Nanobody variants against bacterial 5-hydroxyisourate hydrolase

The target, 5-hydroxyisourate hydrolase: MSEQTAARLTTHVLDTSLGRPASGIAVTLWRLGHGGGREKVAEAVTNADGRCDAPLMAGETFAVGEYELVFAAGTYFDATGRDLPEPKFLSDVVIRFGIADKTHYHVPLLISPFGYSTYRGS

The starting nanobody: EVQLVESGGRLVRTGGSLRLSCAASGSTSNVFLMGWFRQAPGKEREVVALILLKIGTTQHADFVKGRFTISRDNAKNTVYLQMNSLKPEDTAVYYCAAFTEDTLEPYWGQGTQVTVSS

Modelled complex:
């Protein structure tokens, strides 16, 4: 993917409990429909830098609409050797957000076993 | 490059209070998250508290609940950790961390030693 300022959707995941990128977390992007359904737009696994190798949406696939990002945090925590209660406080983390125009949207996740944060980044 | 200088660590008695500070300098315009981690000898480094600088949202580790408070100086790239009701198990080197949007690898300070005696 070229390094343009063109419309695209990106994310990254920081494991705030360990202070490092969250590598190997599964990410799924869904576009929401009016009838309550949803359509899978993309899926990825974060790389060593806690990022996806390509934007989750870019070019002609980029569209205005309502979306959800689903992060498989529970399986990530298991892979890091944490000793957490069952059921985990966080397993899937879902961020529902809107895209209102064709610009760069960066939607990062700051995650720990007992809390998370998101915001619109740059 | 971001440089972090911690200060305020010292020896205190159980039940005492301490305030740590961390001043960030250098290329700080991309810093979006700052906070404190600690590491006791033979243990993994663990998060203590974080502050998301853009909107001021804070997060504290459960083991410091109600005892420690992270804050920032609105005019400067400085964060503080107010530590109250200190316990011997709080003894550790406390590190300031800063995270930039350019990379997710944090910048670390050199650390400041906090020792809590009984």
């Amino acid at each position: 993917m070229s390094e343009q300022t063109a419309a695209r959707l990106t994310t990254h995941v920081l494991d705030t409990s360990l202070g490092r990128p969250a590598s190997g977390i599964a990410v799924t992007l869904w576009r929401l429909g009016h009838g309550g359904g949803r359509e899978k737009v993309a899926e990825a696994v974060t790389n060593a830098d806690g990022r996806c190798d390509a934007p989750l949406m870019a070019g002609e696939t980029f569209a205005v609409g309502e979306y959800e990002l689903v992060f498989a945090a529970g399986t990530y925590f298991d892979a890091t050797g944490r000793d957490l209660p069952e059921p985990k406080f966080l397993s899937d983390v879902v961020i529902r957000f809107g895209i209102a125009d064709k610009t760069h949207y960066h939607v990062p996740l700051l995650i720990s076993p007992f809390g998370y944060s998101t915001y619109r980044g740059s | 490059e971001v440089q972090l200088v911690e200060s305020g660590g010292r020896l205190v008695r159980t039940g005492g209070s301490l305030r740590l500070s961390c001043a960030a300098s250098g290329s700080t315009s991309n810093v979006f998250l700052m906070g404190w981690f600690r590491q006791a000898p033979g243990k993994e480094r663990e998060v203590v508290a974080l502050i998301l600088l853009k909107i001021g949202t804070t997060q504290h580790a459960d083991f410091v609940k109600g005892r420690f408070t992270i804050s920032r100086d609105n005019a400067k790239n400085t964060v503080y950790l107010q530590m109250n009701s200190l316990k011997p198990e709080d003894t550790a080197v406390y590190y300031c961390a800063a995270f930039t949007e350019d990379t997710l690898e944090p910048y670390w300070g050199q650390g400041t030693q906090v020792t809590v005696s009984s």

The site on the target combines strand residues, including H12, L14, G19, R20, P21, H106 and L110, with loops around T16 to L18, A48 to R51 and Y119. Numbering runs sequentially along each chain, with no antibody scheme. Every structure and outcome here is a prediction model's view of the interface, not a lab result.

At the start, the binder's CDR1 (F32, L33) and CDR2 (L50, L52) cover target T16, L110 and Y119. Its CDR3 (F99, E101, L104, P106) meets target H12, L14, G19, P21 and R51, while framework residues F37 and V47 lie against target T16, S17 and G19. Each mutant changes the working design, meaning the best binder so far, and is compared with it.

1. F32G with Q59N, modelled against the target, gives a loss in affinity. Beforehand, F32 rests on target Y119, while Q59 only grazes target T16, S112 and G115. The mutant has no reliable pose. Losing the aromatic ring is a plausible cause, but the two changes can't be separated.

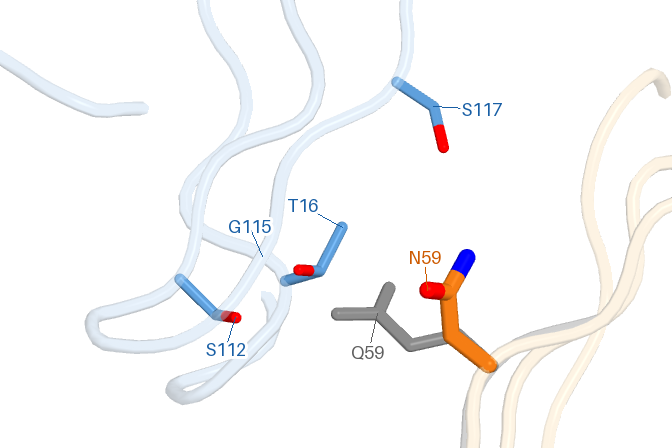
Q59N laid onto the earlier pose near target T16, S112 and G115, with the old side chain gray, the new one orange and target residues blue. These views use one predicted model apiece and draw its polar contacts as dashes; the discussion ignores those that don't recur across predictions.

2. For L104S, predicted binding falls below that of the working design. The leucine sits against target H12, L14 and P21, and with serine the binder can't be placed with confidence. Serine is probably too small and polar for this largely nonpolar patch.

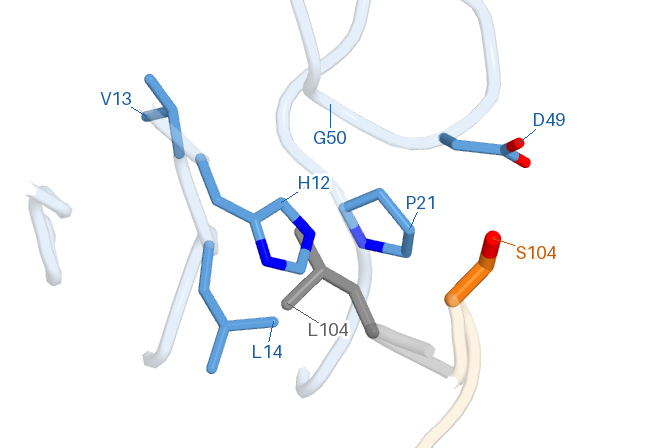
L104S beside target H12, L14, P21 and D49.

3. The predicted effect of K54P is stronger binding. This CDR2 lysine has no consistent partner, whereas proline lies against target Y119, although binder V47 loses touch with target T16. Proline rings pair well with aromatic faces, and this one may also stiffen the loop. K54P is carried forward.

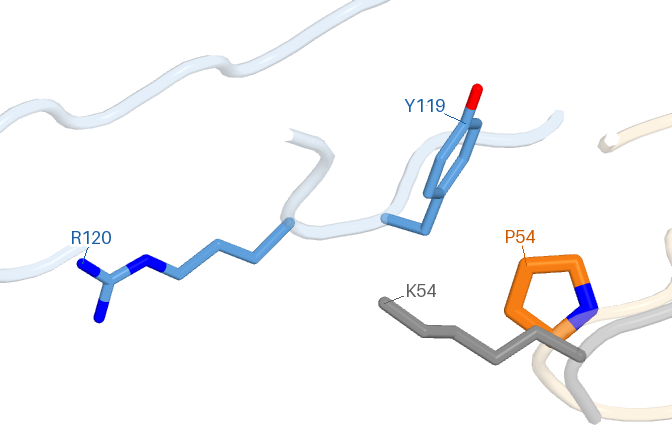
K54P beside target Y119 and R120.

4. Carrying T103H and L104N, the binder is predicted to interact more weakly. T103 brushes target R51, and histidine finds no lasting contact. N104 hydrogen-bonds to target D49 and R51 but gives up the leucine's packing on target H12, V13, L14 and P21, which looks like a poor trade, though either change could contribute.

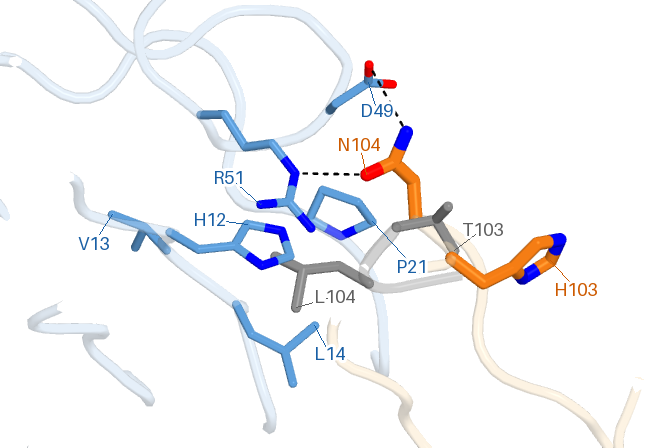
L104N and T103H with target H12, L14, P21, D49 and R51.

5. D102E with E105Y gives a computed gain in affinity. E105 has no stable contact, while tyrosine lies on target P21 and hydrogen-bonds to the backbone of target A48. Position 102 loses its backbone hydrogen bond to target R51, and binder F32 leaves target L110. The contacts point toward the tyrosine without isolating it. Both changes are kept.

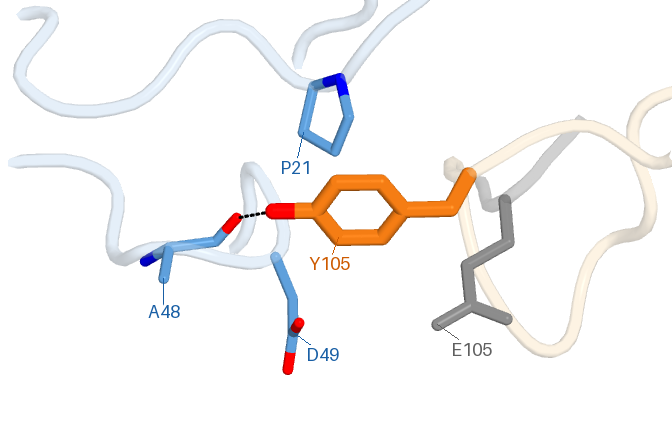
E105Y beside target P21, A48 and D49.

6. For L33A, the predicted result is a large loss of binding. In the working design, L33 only lightly touches target L14, T16 and L110, yet the mutant has no dependable pose. Such light contacts don't explain so large an effect; the leucine may support the surrounding binder loops.

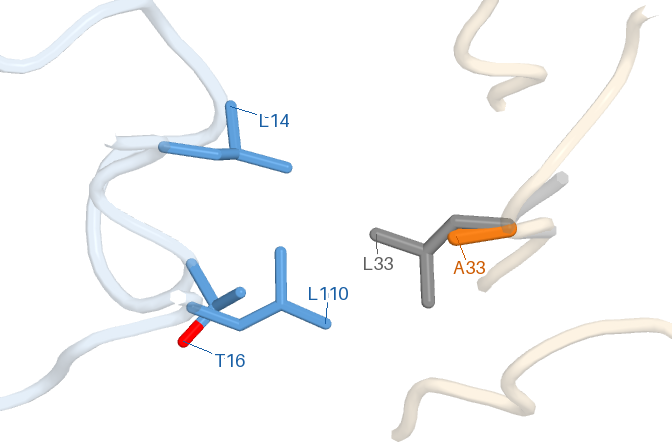
L33A laid onto the earlier pose near target L14, T16 and L110.

7. For P54K with Y105E, both returns to starting residues, the predicted effect is weaker binding. Lysine merely skims target R120 in place of the proline's contact with target Y119. Glutamate still reaches target P21 but lacks the hydrogen bond to target A48. This fits the earlier gains, without showing which position matters more.

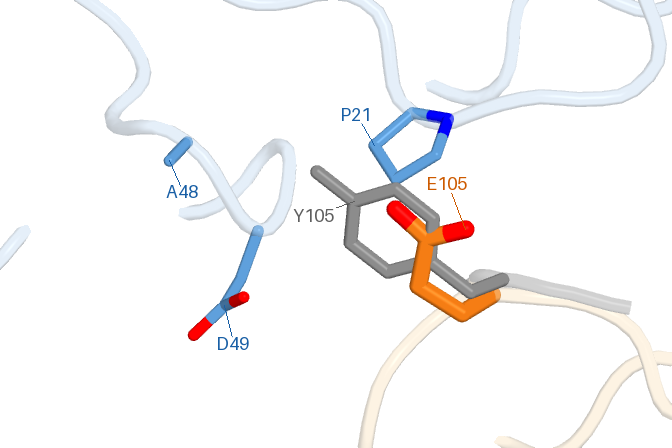
Y105E beside target P21, A48 and D49.

8. With L52D, the modelled interaction is far weaker than the working design's. L52 nestles against target L110 and Y119, and no convincing pose emerges with aspartate. Burying a charge against those side chains probably costs its hydration and offers little in return.

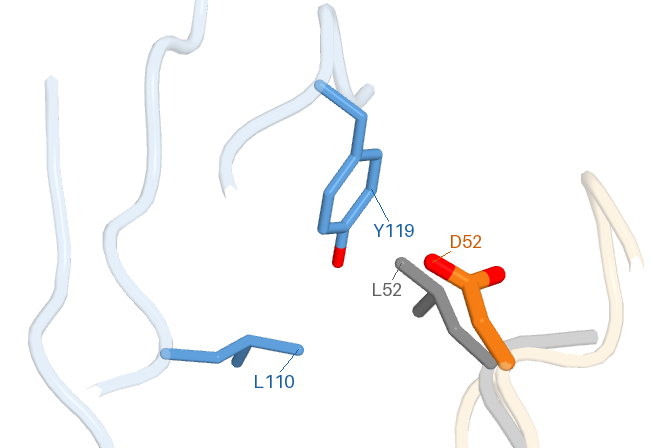
L52D laid onto the earlier pose near target L110 and Y119.

9. L104S, now made in the updated working design, gives a predicted loss in affinity. Serine keeps target P21 and hydrogen-bonds to target D49, but leaves target H12 and L14. Binder Y105 picks up target R20 and loses its bond to target A48. The new polar contacts apparently can't replace the leucine's packing.

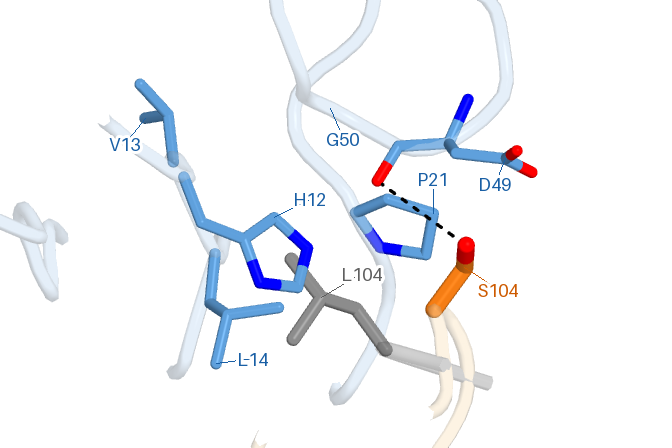
L104S with target H12, L14, P21 and D49.

10. For L104N alone, computed binding falls short of the working design. Asparagine touches target P21 and bonds to the backbone of target D49, abandoning target H12 and L14. Elsewhere, binder F32 gains target H12 and binder E101 bonds to target H106, while binder P106 leaves target G19. So asparagine is unfavorable even without T103H.

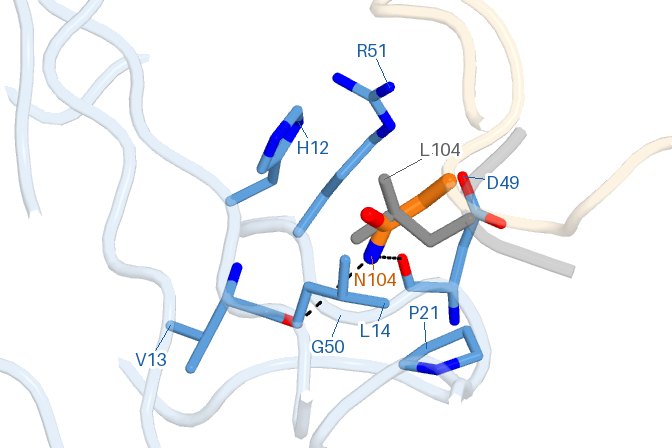
L104N with target H12, L14, P21 and D49.

11. The predicted effect of L33W with L104F is much weaker binding. L33 sits lightly by target L14, T16 and L110, and L104 covers target H12, L14 and P21. With both enlarged, the pose is uncertain. Crowding is a reasonable guess, but neither ring can be blamed alone.

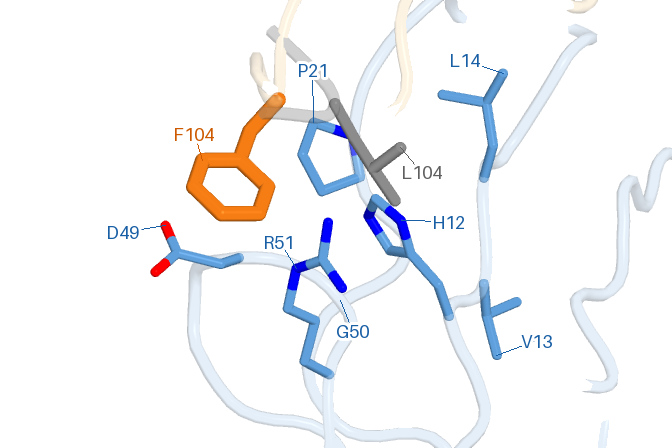
L104F with target H12, L14, P21 and D49.

12. Carrying F99Y, the binder is predicted to hold the target far more strongly. Phenylalanine contacts target L14 and G19; tyrosine keeps the former and hydrogen-bonds to the backbone of the latter. Binder E44 also forms a salt bridge with target R20, F32 reaches target H12 and V47 meets target L18, though P106 leaves target G19. The hydroxyl seems to add a polar anchor without sacrificing the ring's packing. F99Y joins the working design.

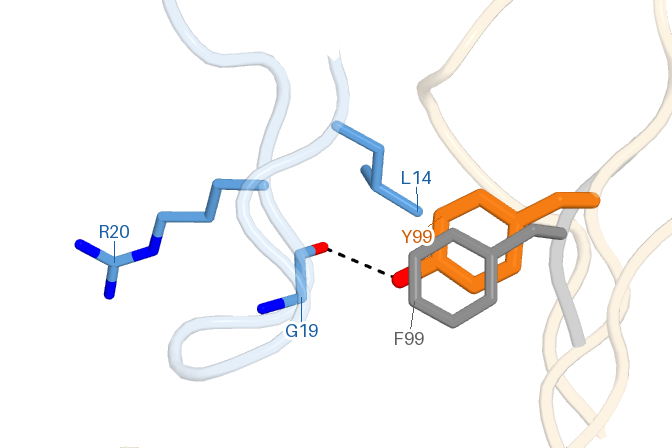
F99Y beside target L14, G19 and R20.

13. L104H, modelled against the target, loses affinity. Histidine touches and hydrogen-bonds to target D49 instead of covering target H12, L14 and P21. The binder also loses the E44 salt bridge, F32's contact with target H12 and T103's hydrogen bond to target D49. Like serine and asparagine, histidine seems too polar for the leucine's patch.

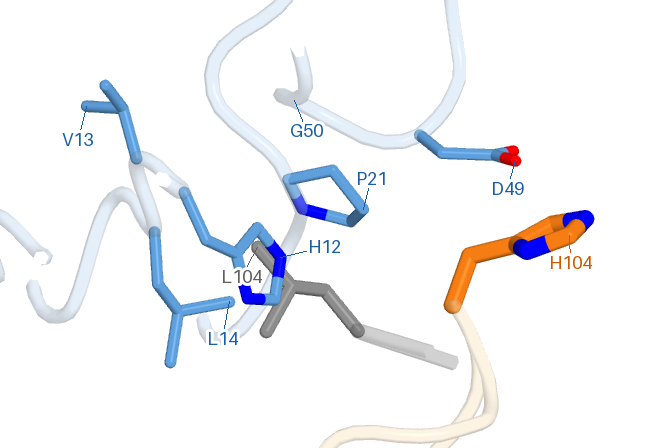
L104H with target H12, L14, P21 and D49.

14. For F32L with T103K, predicted binding drops far below the working design. Leucine keeps target Y119 but not H12, and lysine trades the hydrogen bond with target D49 for a glancing contact with the like-charged target R51. Binder Q59 gains packing on target T16, but the E44 salt bridge, P54's contact with target Y119 and L104's backbone bond to target D49 all go. Either change could be responsible.

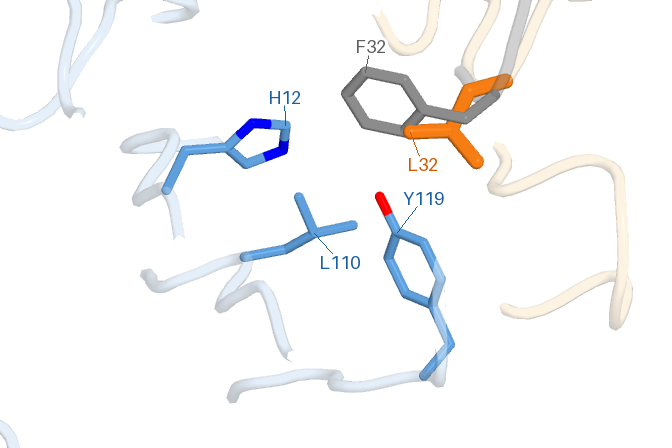
F32L beside target H12, L110 and Y119.

15. L33A with E102D is expected to weaken binding greatly. Alanine loses the leucine's contact with target L110, while either acid at 102 makes a backbone hydrogen bond to target R51. Binder F32 gains target L14, but L52 leaves target Y119, and T103 and L104 lose their bonds to target D49. Given mutant 6, L33A is the likelier cause.

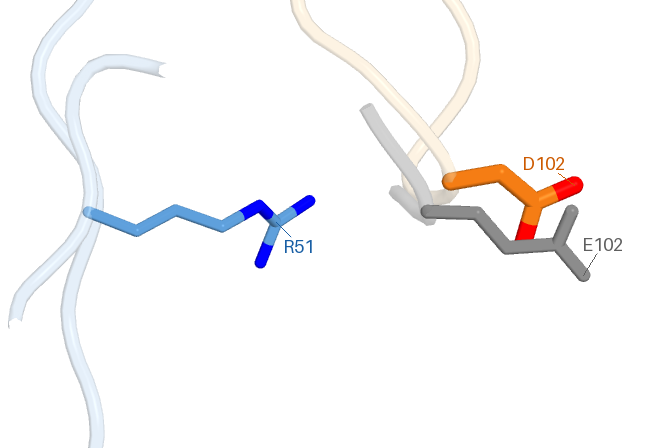
E102D beside target R51.

16. With L50H, the computed interaction is weaker than the working design's. Both side chains lie against target T16, but the binder loses the E44 salt bridge and the bonds from T103 and L104 to target D49. A more polar, rigid ring may shift how the whole binder sits.

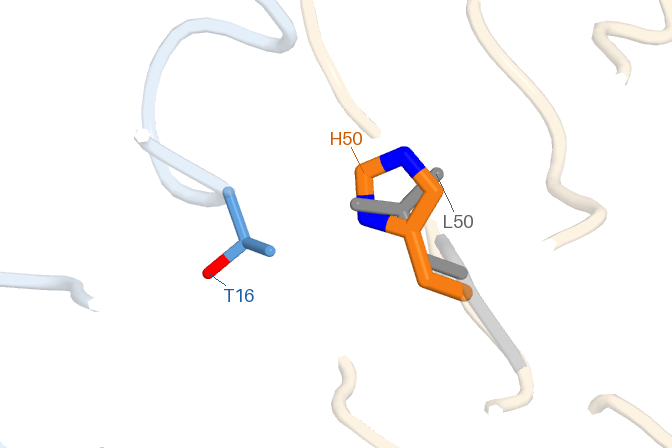
L50H beside target T16.

17. L52F gives a predicted loss in affinity. Phenylalanine still contacts target L110 and Y119, and binder L104 gains target V13. However, P54 comes off target Y119, and T103 and L104 no longer bond to target D49. Together with L52D, this suggests that the position needs the right shape as well as a nonpolar side chain.

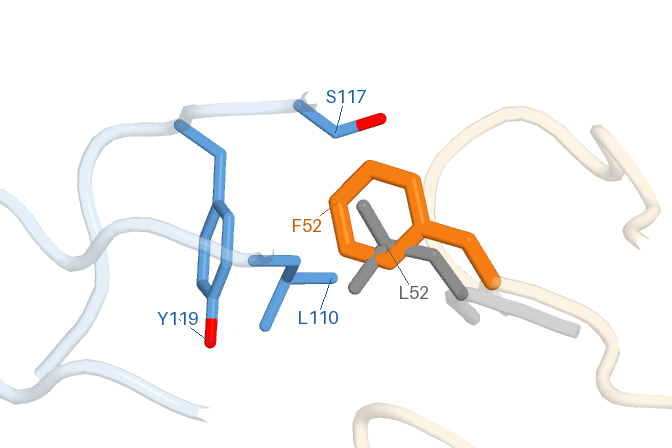
L52F beside target L110, S117 and Y119.

18. For E101Y, predicted binding is about level with the working design. Glutamate hydrogen-bonds to target H106 and Y119 and makes a backbone bond to target R51. Tyrosine keeps the bonds to Y119 and R51 and spreads over target H12, H106, Y119, G121 and S122. Losing the H106 bond and binder F32's contact with target Y119 may offset that extra packing. E101 stays.

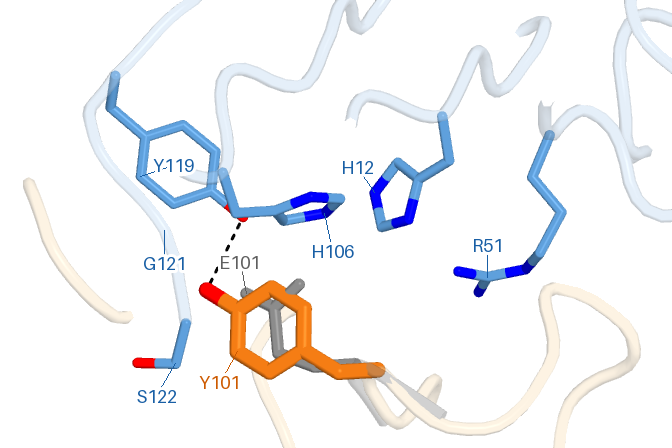
E101Y with target H12, R51, H106, Y119, G121 and S122.

The best design overall carries K54P, F99Y, D102E and E105Y. It has a confidently modelled interface and is predicted to bind far better than the start.

Its sequence: EVQLVESGGRLVRTGGSLRLSCAASGSTSNVFLMGWFRQAPGKEREVVALILLPIGTTQHADFVKGRFTISRDNAKNTVYLQMNSLKPEDTAVYYCAAYTEETLYPYWGQGTQVTVSS

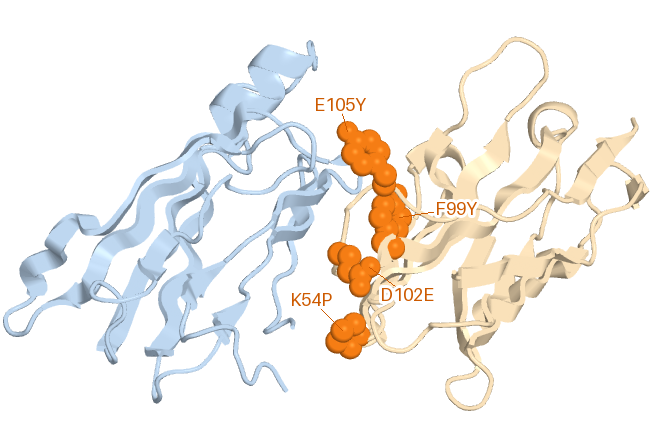
The final complex, with the target pale blue, the binder pale orange and side chains that differ from the start as orange spheres.

Against this target, the predictions favor well-fitted nonpolar contacts supported by hydrogen bonds. Keep leucine at binder 104 for target H12, L14 and P21, at 52 for target L110 and Y119, at 33 beside target L110, and at 50 against target T16. Tyrosine at 99 gives the clearest single gain, covering target L14 while bonding to the backbone of target G19, and proline at 54 suits target Y119. Binder Y105, F32 and T103 also look useful, though they are only changed in pairs. Position 101 accepts glutamate or tyrosine.

The predictions disfavor polar residues at binder 104, aspartate or phenylalanine at 52, alanine at 33 and histidine at 50. Above all, they argue against giving up the packing on target H12 and L14 in exchange for hydrogen bonds to target D49.